Biochemist: The target is a peptidoglycan-binding protein from Bacillus.

Target sequence: MKGTAVRQIQEACAALYFYPEKGAKNNGIDGYYGKKTADAVRRFQLMHGLSPDGIYGPKTRAKLDDLLN

Starting antibody Fv: VH: QVQLVQSGAEVKKPGSSVKVSCKASGYTFLASSISWVRQAPGQGLEWIGGIVPVYDTTNYNAKFQGRVTITVDKSTTTAYMELSSLRSEDTAVYFCARIDPTEPNLAFDVWGQGTTVTVSS VL: DIQMTQSPSSLSASVGDRVTITCKASQSISSYLAWYQQKPGKAPKFLIYADGTRGSGVPDRFSGSGSGTDFTLTISSLQPEDFATYFCQQGASLPFTFGQGTKLEIK

Predicted complex (target, then binder):
Amino acid sequence: MKGTAVRQIQEACAALYFYPEKGAKNNGIDGYYGKKTADAVRRFQLMHGLSPDGIYGPKTRAKLDDLLN
Amino acid sequence: QVQLVQSGAEVKKPGSSVKVSCKASGYTFLASSISWVRQAPGQGLEWIGGIVPVYDTTNYNAKFQGRVTITVDKSTTTAYMELSSLRSEDTAVYFCARIDPTEPNLAFDVWGQGTTVTVSS
Amino acid sequence: DIQMTQSPSSLSASVGDRVTITCKASQSISSYLAWYQQKPGKAPKFLIYADGTRGSGVPDRFSGSGSGTDFTLTISSLQPEDFATYFCQQGASLPFTFGQGTKLEIK
């Protein structure tokens, strides 16, 4: 998965310090849903009481929206 | 100079409650989570539960569910753990510890100094 | 719950020895494992991830490896300050669980 929606997912996670790749260019915000983005999503899910499958779904989006709004 | 500083030692009777504090400094309190881990004398480490301060999301080890409450005071950047219905088996050193979400693996990268809780009649 | 089993439970070794401590998970935890060092009367200190990434200030004589269920912590040349108890911890699922510990005594 790649594109603008992926970048938006990465930016949302990073705003809460769940970086795809700490220390890389833009902390790994690159628009590609690869292993490092899945791991950032997994870390967010685990810490916020969601199933830590690394898959960005409606429950994950709802939780991120609640935290960022 | 990330720091977690805990409240002092407690001596409690069976059936009572204890509330341990953990003051965080040197980092963005809302950006990470605080967990509580205990260690009985001569024993290993046992995760009690944790809280994500920005959302007040709590997760508890089922072993302690119903007896433990973890809270935060965002204005003082302090986490609390309250354990009720104390038994002698709850005698332990209680640690607070932080998970840094920016790291690829979830590890407890900063620990408080520990709070000794002794439960005796 | 994922059970973490360490081996050995204790060992004695001399300064300069190569020491290996293992940790086995009851189910796959991918690579989500961390090692801690604890000295008497102190809080645990994060050492190293399974992938070999060390915490701040951790000497390079400490190395970590493994994935799935079997993990290893190695100290390549034991120093007097390495006398401690070592714990592994899985970060794959809640509750987070620790190995029972390995007490390393320096002869």

Structural biologist: All structures and outcomes here are computed, not measured.

Biochemist: Numbering each chain sequentially, does the heavy P104H candidate bind better or worse than the start?

Structural biologist: Neither; predicted binding is about the same. The proline's backbone hydrogen-bonds to target R43, whereas histidine only grazes target D39, R42 and R43. That bond seems dispensable, and the start remains the current lead.

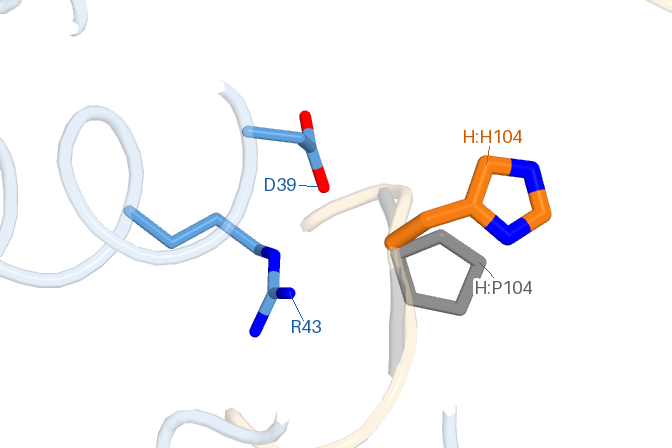
Heavy P104H near target D39 and R43, with the old side chain gray, the new one orange and target residues blue. These views use one predicted model apiece and draw its polar contacts as dashes; the description keeps to bonds found in a majority of the models.

Biochemist: Is heavy Y55T expected to keep, gain or lose binding?

Structural biologist: It is predicted to gain a great deal, and becomes the current lead. Tyrosine rests against target L67; threonine also reaches target L16 and H48, hydrogen-bonding to the histidine. A short polar side chain apparently fits more closely.

Elsewhere, heavy V54 meets target L16 and the heavy P104 backbone bonds to target R42. Heavy E103 loses its links to target K22 and R43, and light G91 its bond to target R42.

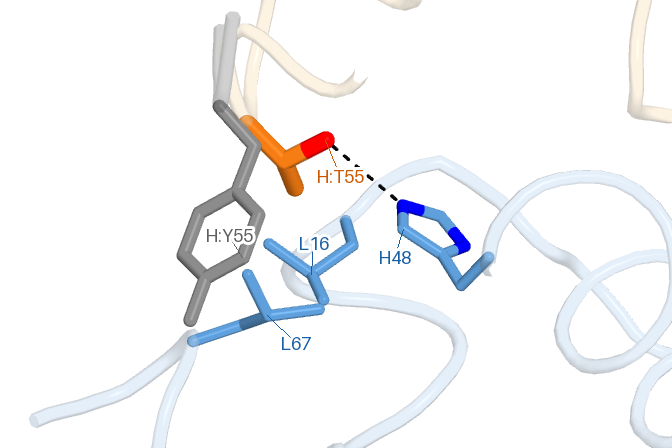
Heavy Y55T with target L16, H48 and L67, the old binder laid onto the new pose.

Biochemist: Any binding benefit from heavy L30Q?

Structural biologist: No predicted benefit, and no harm. Both residues only brush target Y17, which may explain why a polar replacement is tolerated.

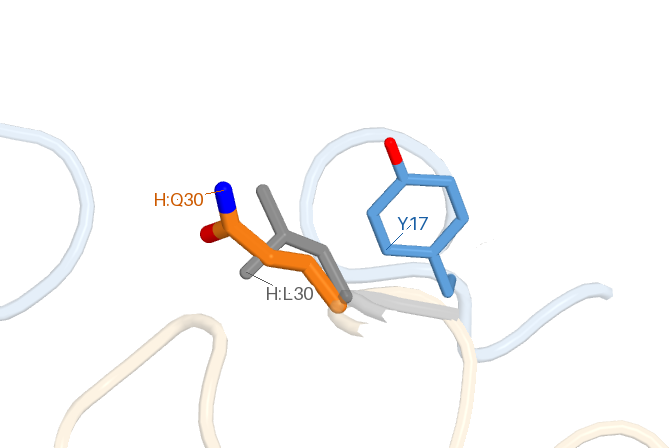
Heavy L30Q beside target Y17.

Biochemist: Were the binder to carry heavy T55L, how would it fare?

Structural biologist: Far worse than the current lead, by prediction. Leucine still meets target H48 and L67, but loses target L16 and the hydrogen bond to the histidine. Heavy P104 also loses its bond to target R42. Heavy E103 regains its salt bridge to target K22, apparently too little compensation.

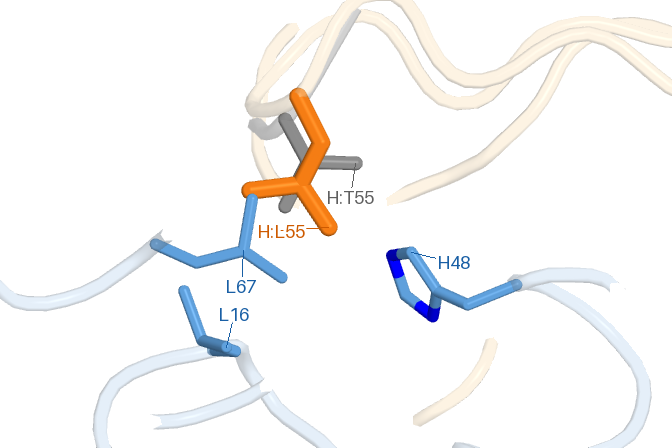
Heavy T55L with target L16, H48 and L67.

Biochemist: If I drop light S93R from the panel, do I miss a better binder?

Structural biologist: No, it is expected to bind about the same. Serine and arginine both skim target L46, and the added charge finds no partner.

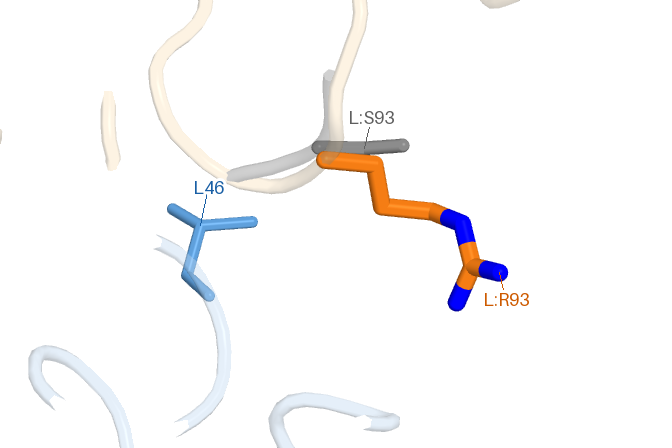
Light S93R beside target L46.

Biochemist: Would ordering light Y32F give me a better binder?

Structural biologist: No, a predicted equivalent. Removing the hydroxyl removes hydrogen bonds to target D39 and R42, but the ring still lies against that arginine. The ring may be the useful part.

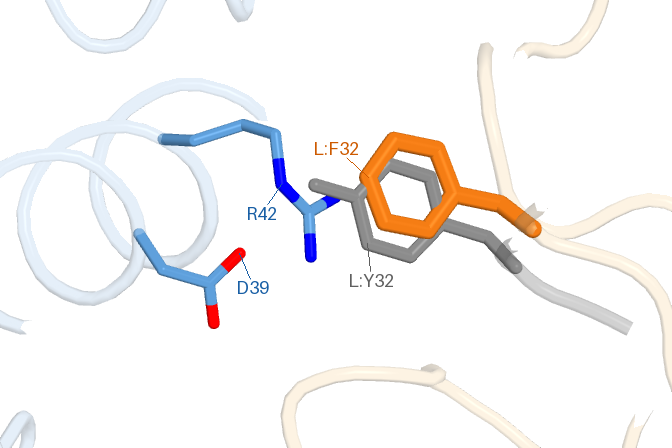
Light Y32F with target D39 and R42.

Biochemist: I'm considering heavy T55V. Does it bind better or worse than the current lead?

Structural biologist: Worse; predicted binding drops. Valine resembles threonine in shape but lacks its hydroxyl, and keeps only the contact with target L67. Although heavy V52 and T57 pick up interactions with target H48, small size alone seems insufficient here.

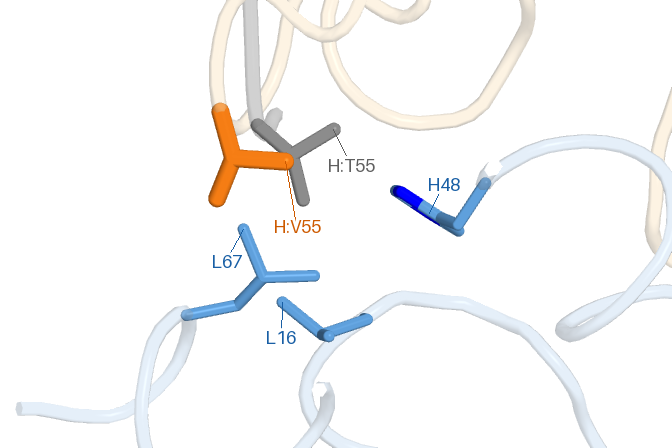
Heavy T55V with target L16, H48 and L67.

Biochemist: Should heavy N59M keep, gain or lose binding?

Structural biologist: It is expected to lose binding. Asparagine hydrogen-bonds to the backbone of target M47, while methionine merely leans on that residue. Nonpolar contact seems a poor substitute for satisfying a polar backbone group.

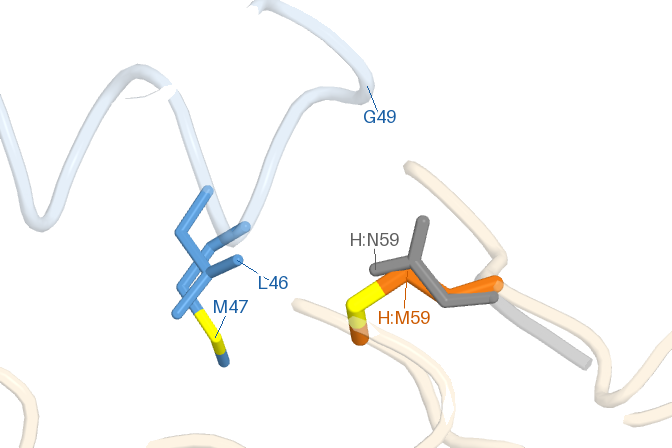
Heavy N59M with target L46, M47 and G49.

Biochemist: Any benefit from light L94A?

Structural biologist: None; it is a predicted liability. Leucine nestles against target L46, which alanine hardly reaches. Heavy N59 also loses its bond to target M47, so the cost may extend beyond the lost hydrophobic contact.

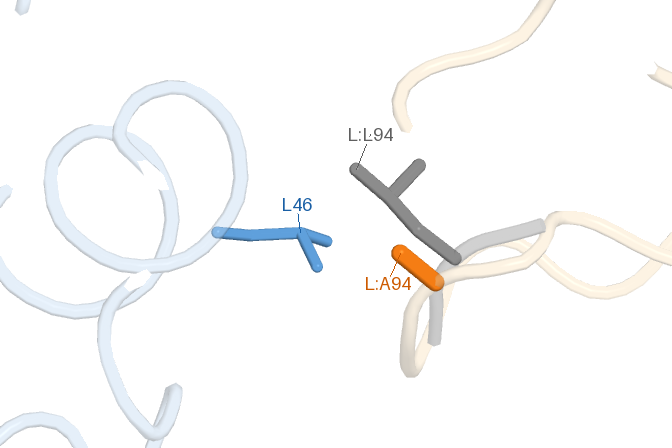
Light L94A beside target L46.

Biochemist: How would a candidate with heavy L30G fare?

Structural biologist: It is predicted to be worse than the current lead. Both residues scarcely touch target Y17, so direct contacts don't explain it. Light Y32 loses its bond to target D39, but light Y32F tolerates that loss. Glycine might make the loop too flexible.

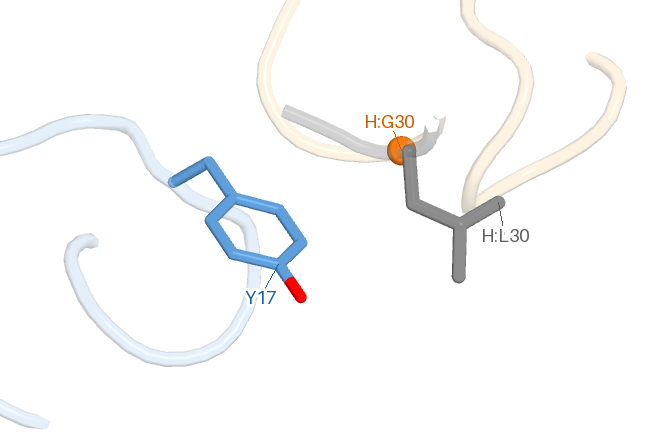
Heavy L30G beside target Y17.

Biochemist: Would skipping the candidate with heavy T55Q and heavy E103W mean missing a better binder?

Structural biologist: No, predicted binding declines. Glutamine keeps contact with target H48 and L67 but lacks threonine's hydrogen bond, and both it and heavy V54 lose target L16. Tryptophan makes a backbone hydrogen bond to target R43, which glutamate only grazes. The other heavy 55 variants make glutamine a suspect, but neither edit is isolated.

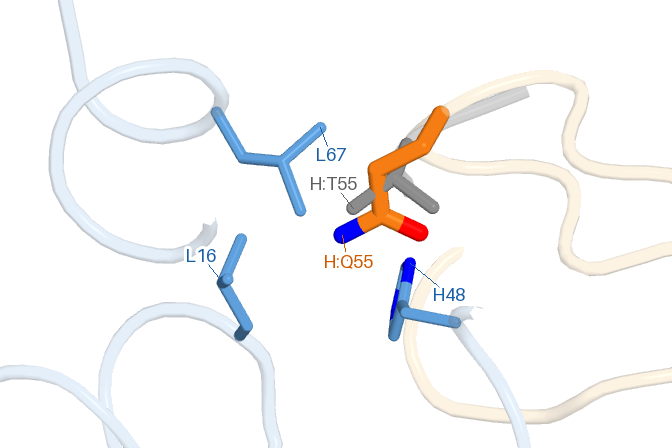
Heavy T55Q with target L16, H48 and L67.

Biochemist: Would light L94T give me a better binder?

Structural biologist: No, a worse one is predicted. Like alanine, threonine hardly reaches target L46, suggesting that leucine's longer hydrophobic side chain matters. The bonds from heavy N59 to target M47 and light Y32 to target D39 also disappear.

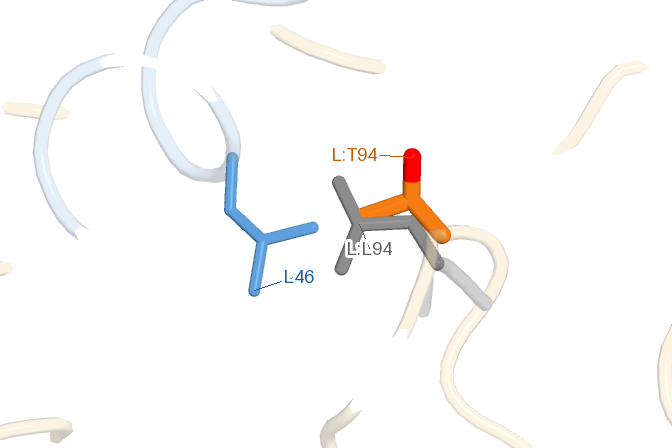
Light L94T beside target L46.

Biochemist: Does light G91Y bind better or worse than the current lead?

Structural biologist: Better; predicted binding improves, making this the current lead. Glycine brushes target R42 and L46, and tyrosine only the latter, so its own contacts don't explain the gain. The effect may be indirect: heavy E103 recovers its salt bridge to target K22, though heavy L106 loses its packing against target L46, and light Y32 its bond to target D39.

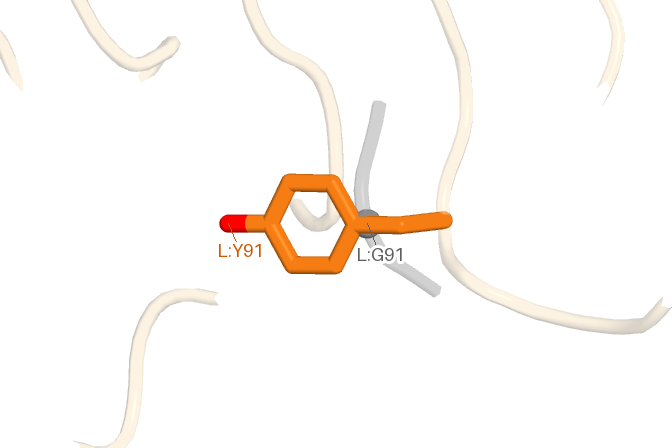
Light G91Y, with no target residue near enough to be drawn.

Biochemist: Do heavy S33G and heavy N59F together keep, gain or lose binding?

Structural biologist: They are expected to lose binding. Heavy 33 grazes target M47 either way, while phenylalanine gives up asparagine's bond to that residue's backbone. Elsewhere, backbone bonds form from heavy T102 to target Y17 and from light Y91 and A92 to target R42, while bonds from heavy T102 to target K22 and heavy P104 to target R42 break. The result echoes heavy N59M, but either edit could contribute.

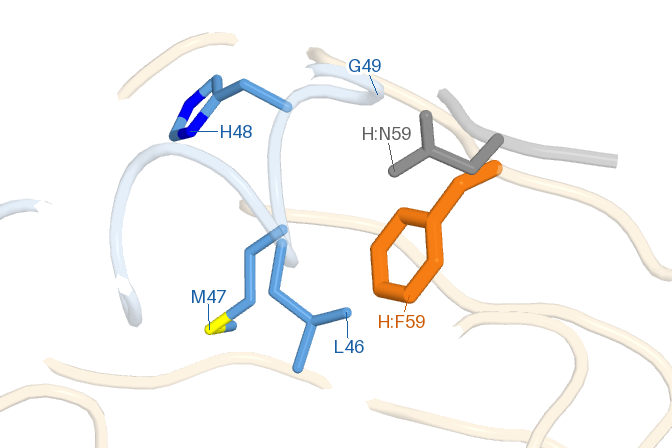
Heavy N59F with target L46, M47, H48 and G49.

Biochemist: Any binding benefit from heavy T102Y?

Structural biologist: None; modelled binding suffers. Both residues sit against target Y17, Y19 and K22, but tyrosine loses the hydrogen bond to that lysine, and heavy E103 loses its salt bridge to it. The bulky ring probably disturbs this polar arrangement.

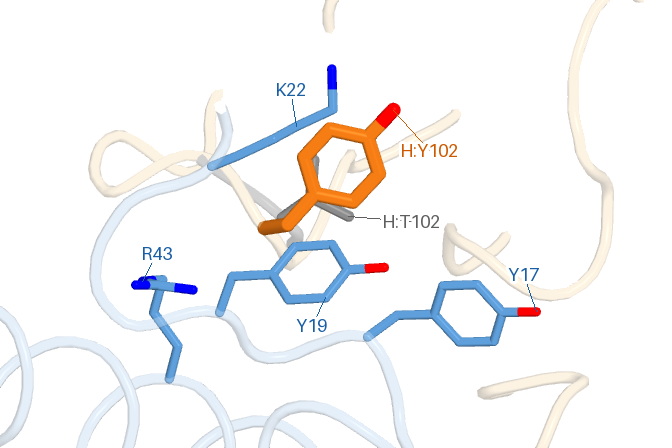
Heavy T102Y with target Y17, Y19, K22 and R43.

Biochemist: Were the binder to carry heavy L30I and heavy P101I, how would it fare?

Structural biologist: Better, by prediction, so both join the current lead. Heavy L30 by now rests against target Y17, as does its replacement. Heavy I101 keeps proline's contact with target F18 and backbone bond to target R43, and adds target Y17, while heavy P104 loses its bond to target R42. Fuller coverage of the aromatic pair may help, but neither edit can be credited alone.

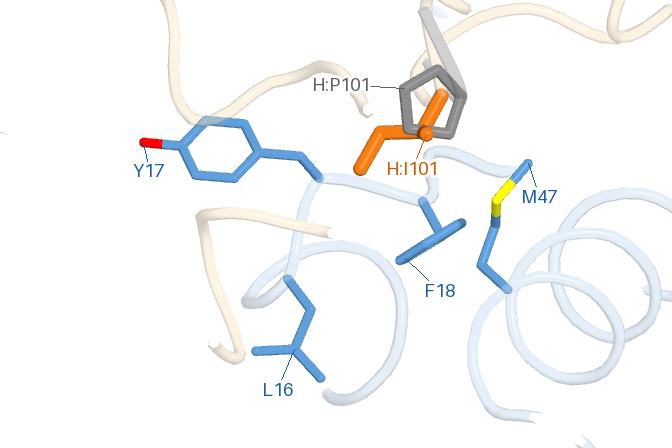
Heavy P101I with target L16, Y17, F18 and M47.

Biochemist: On this background, would leaving out light Y32F mean missing a better binder?

Structural biologist: No, predicted binding is about the same. Phenylalanine loses the hydrogen bond to target R42 but keeps the ring contact, again suggesting a dispensable hydroxyl. Tyrosine stays.

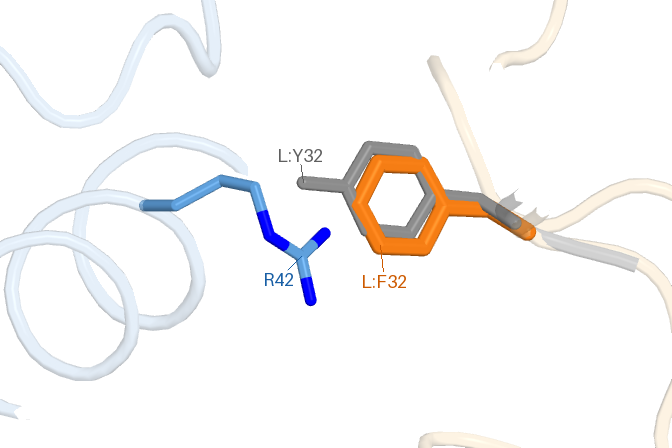
Light Y32F beside target R42.

Biochemist: Which candidate is best overall?

Structural biologist: The one with heavy L30I, Y55T and P101I plus light G91Y. It is predicted to bind far better than the start, with a confidently modelled interface.

Its sequence: VH: QVQLVQSGAEVKKPGSSVKVSCKASGYTFIASSISWVRQAPGQGLEWIGGIVPVTDTTNYNAKFQGRVTITVDKSTTTAYMELSSLRSEDTAVYFCARIDITEPNLAFDVWGQGTTVTVSS VL: DIQMTQSPSSLSASVGDRVTITCKASQSISSYLAWYQQKPGKAPKFLIYADGTRGSGVPDRFSGSGSGTDFTLTISSLQPEDFATYFCQQYASLPFTFGQGTKLEIK

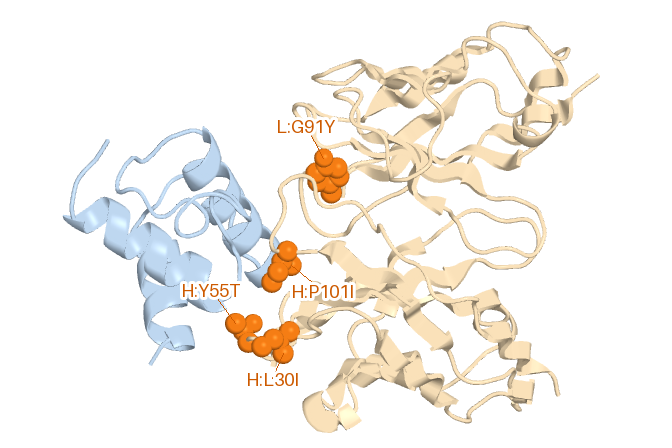
The final complex, target pale blue and binder pale orange, with side chains that differ from the start as orange spheres.

Biochemist: What does this target want from a binder?

Structural biologist: Most clearly, the predictions favor threonine at heavy 55, compact against target L16 and L67 and hydrogen-bonded to target H48. They also favor asparagine at heavy 59 for the target M47 backbone, leucine at light 94 for target L46, and a small hydroxyl side chain at heavy 102 for target K22. Isoleucines at heavy 30 and 101 are favored as a pair, covering target Y17 and F18, and so is tyrosine at light 91, for unclear reasons. Either tyrosine or phenylalanine serves at light 32, against target R42.

The predictions argue against bulky or purely hydrophobic residues at heavy 55, nonpolar replacements at heavy 59, shorter side chains at light 94, tyrosine at heavy 102 and glycine at heavy 30.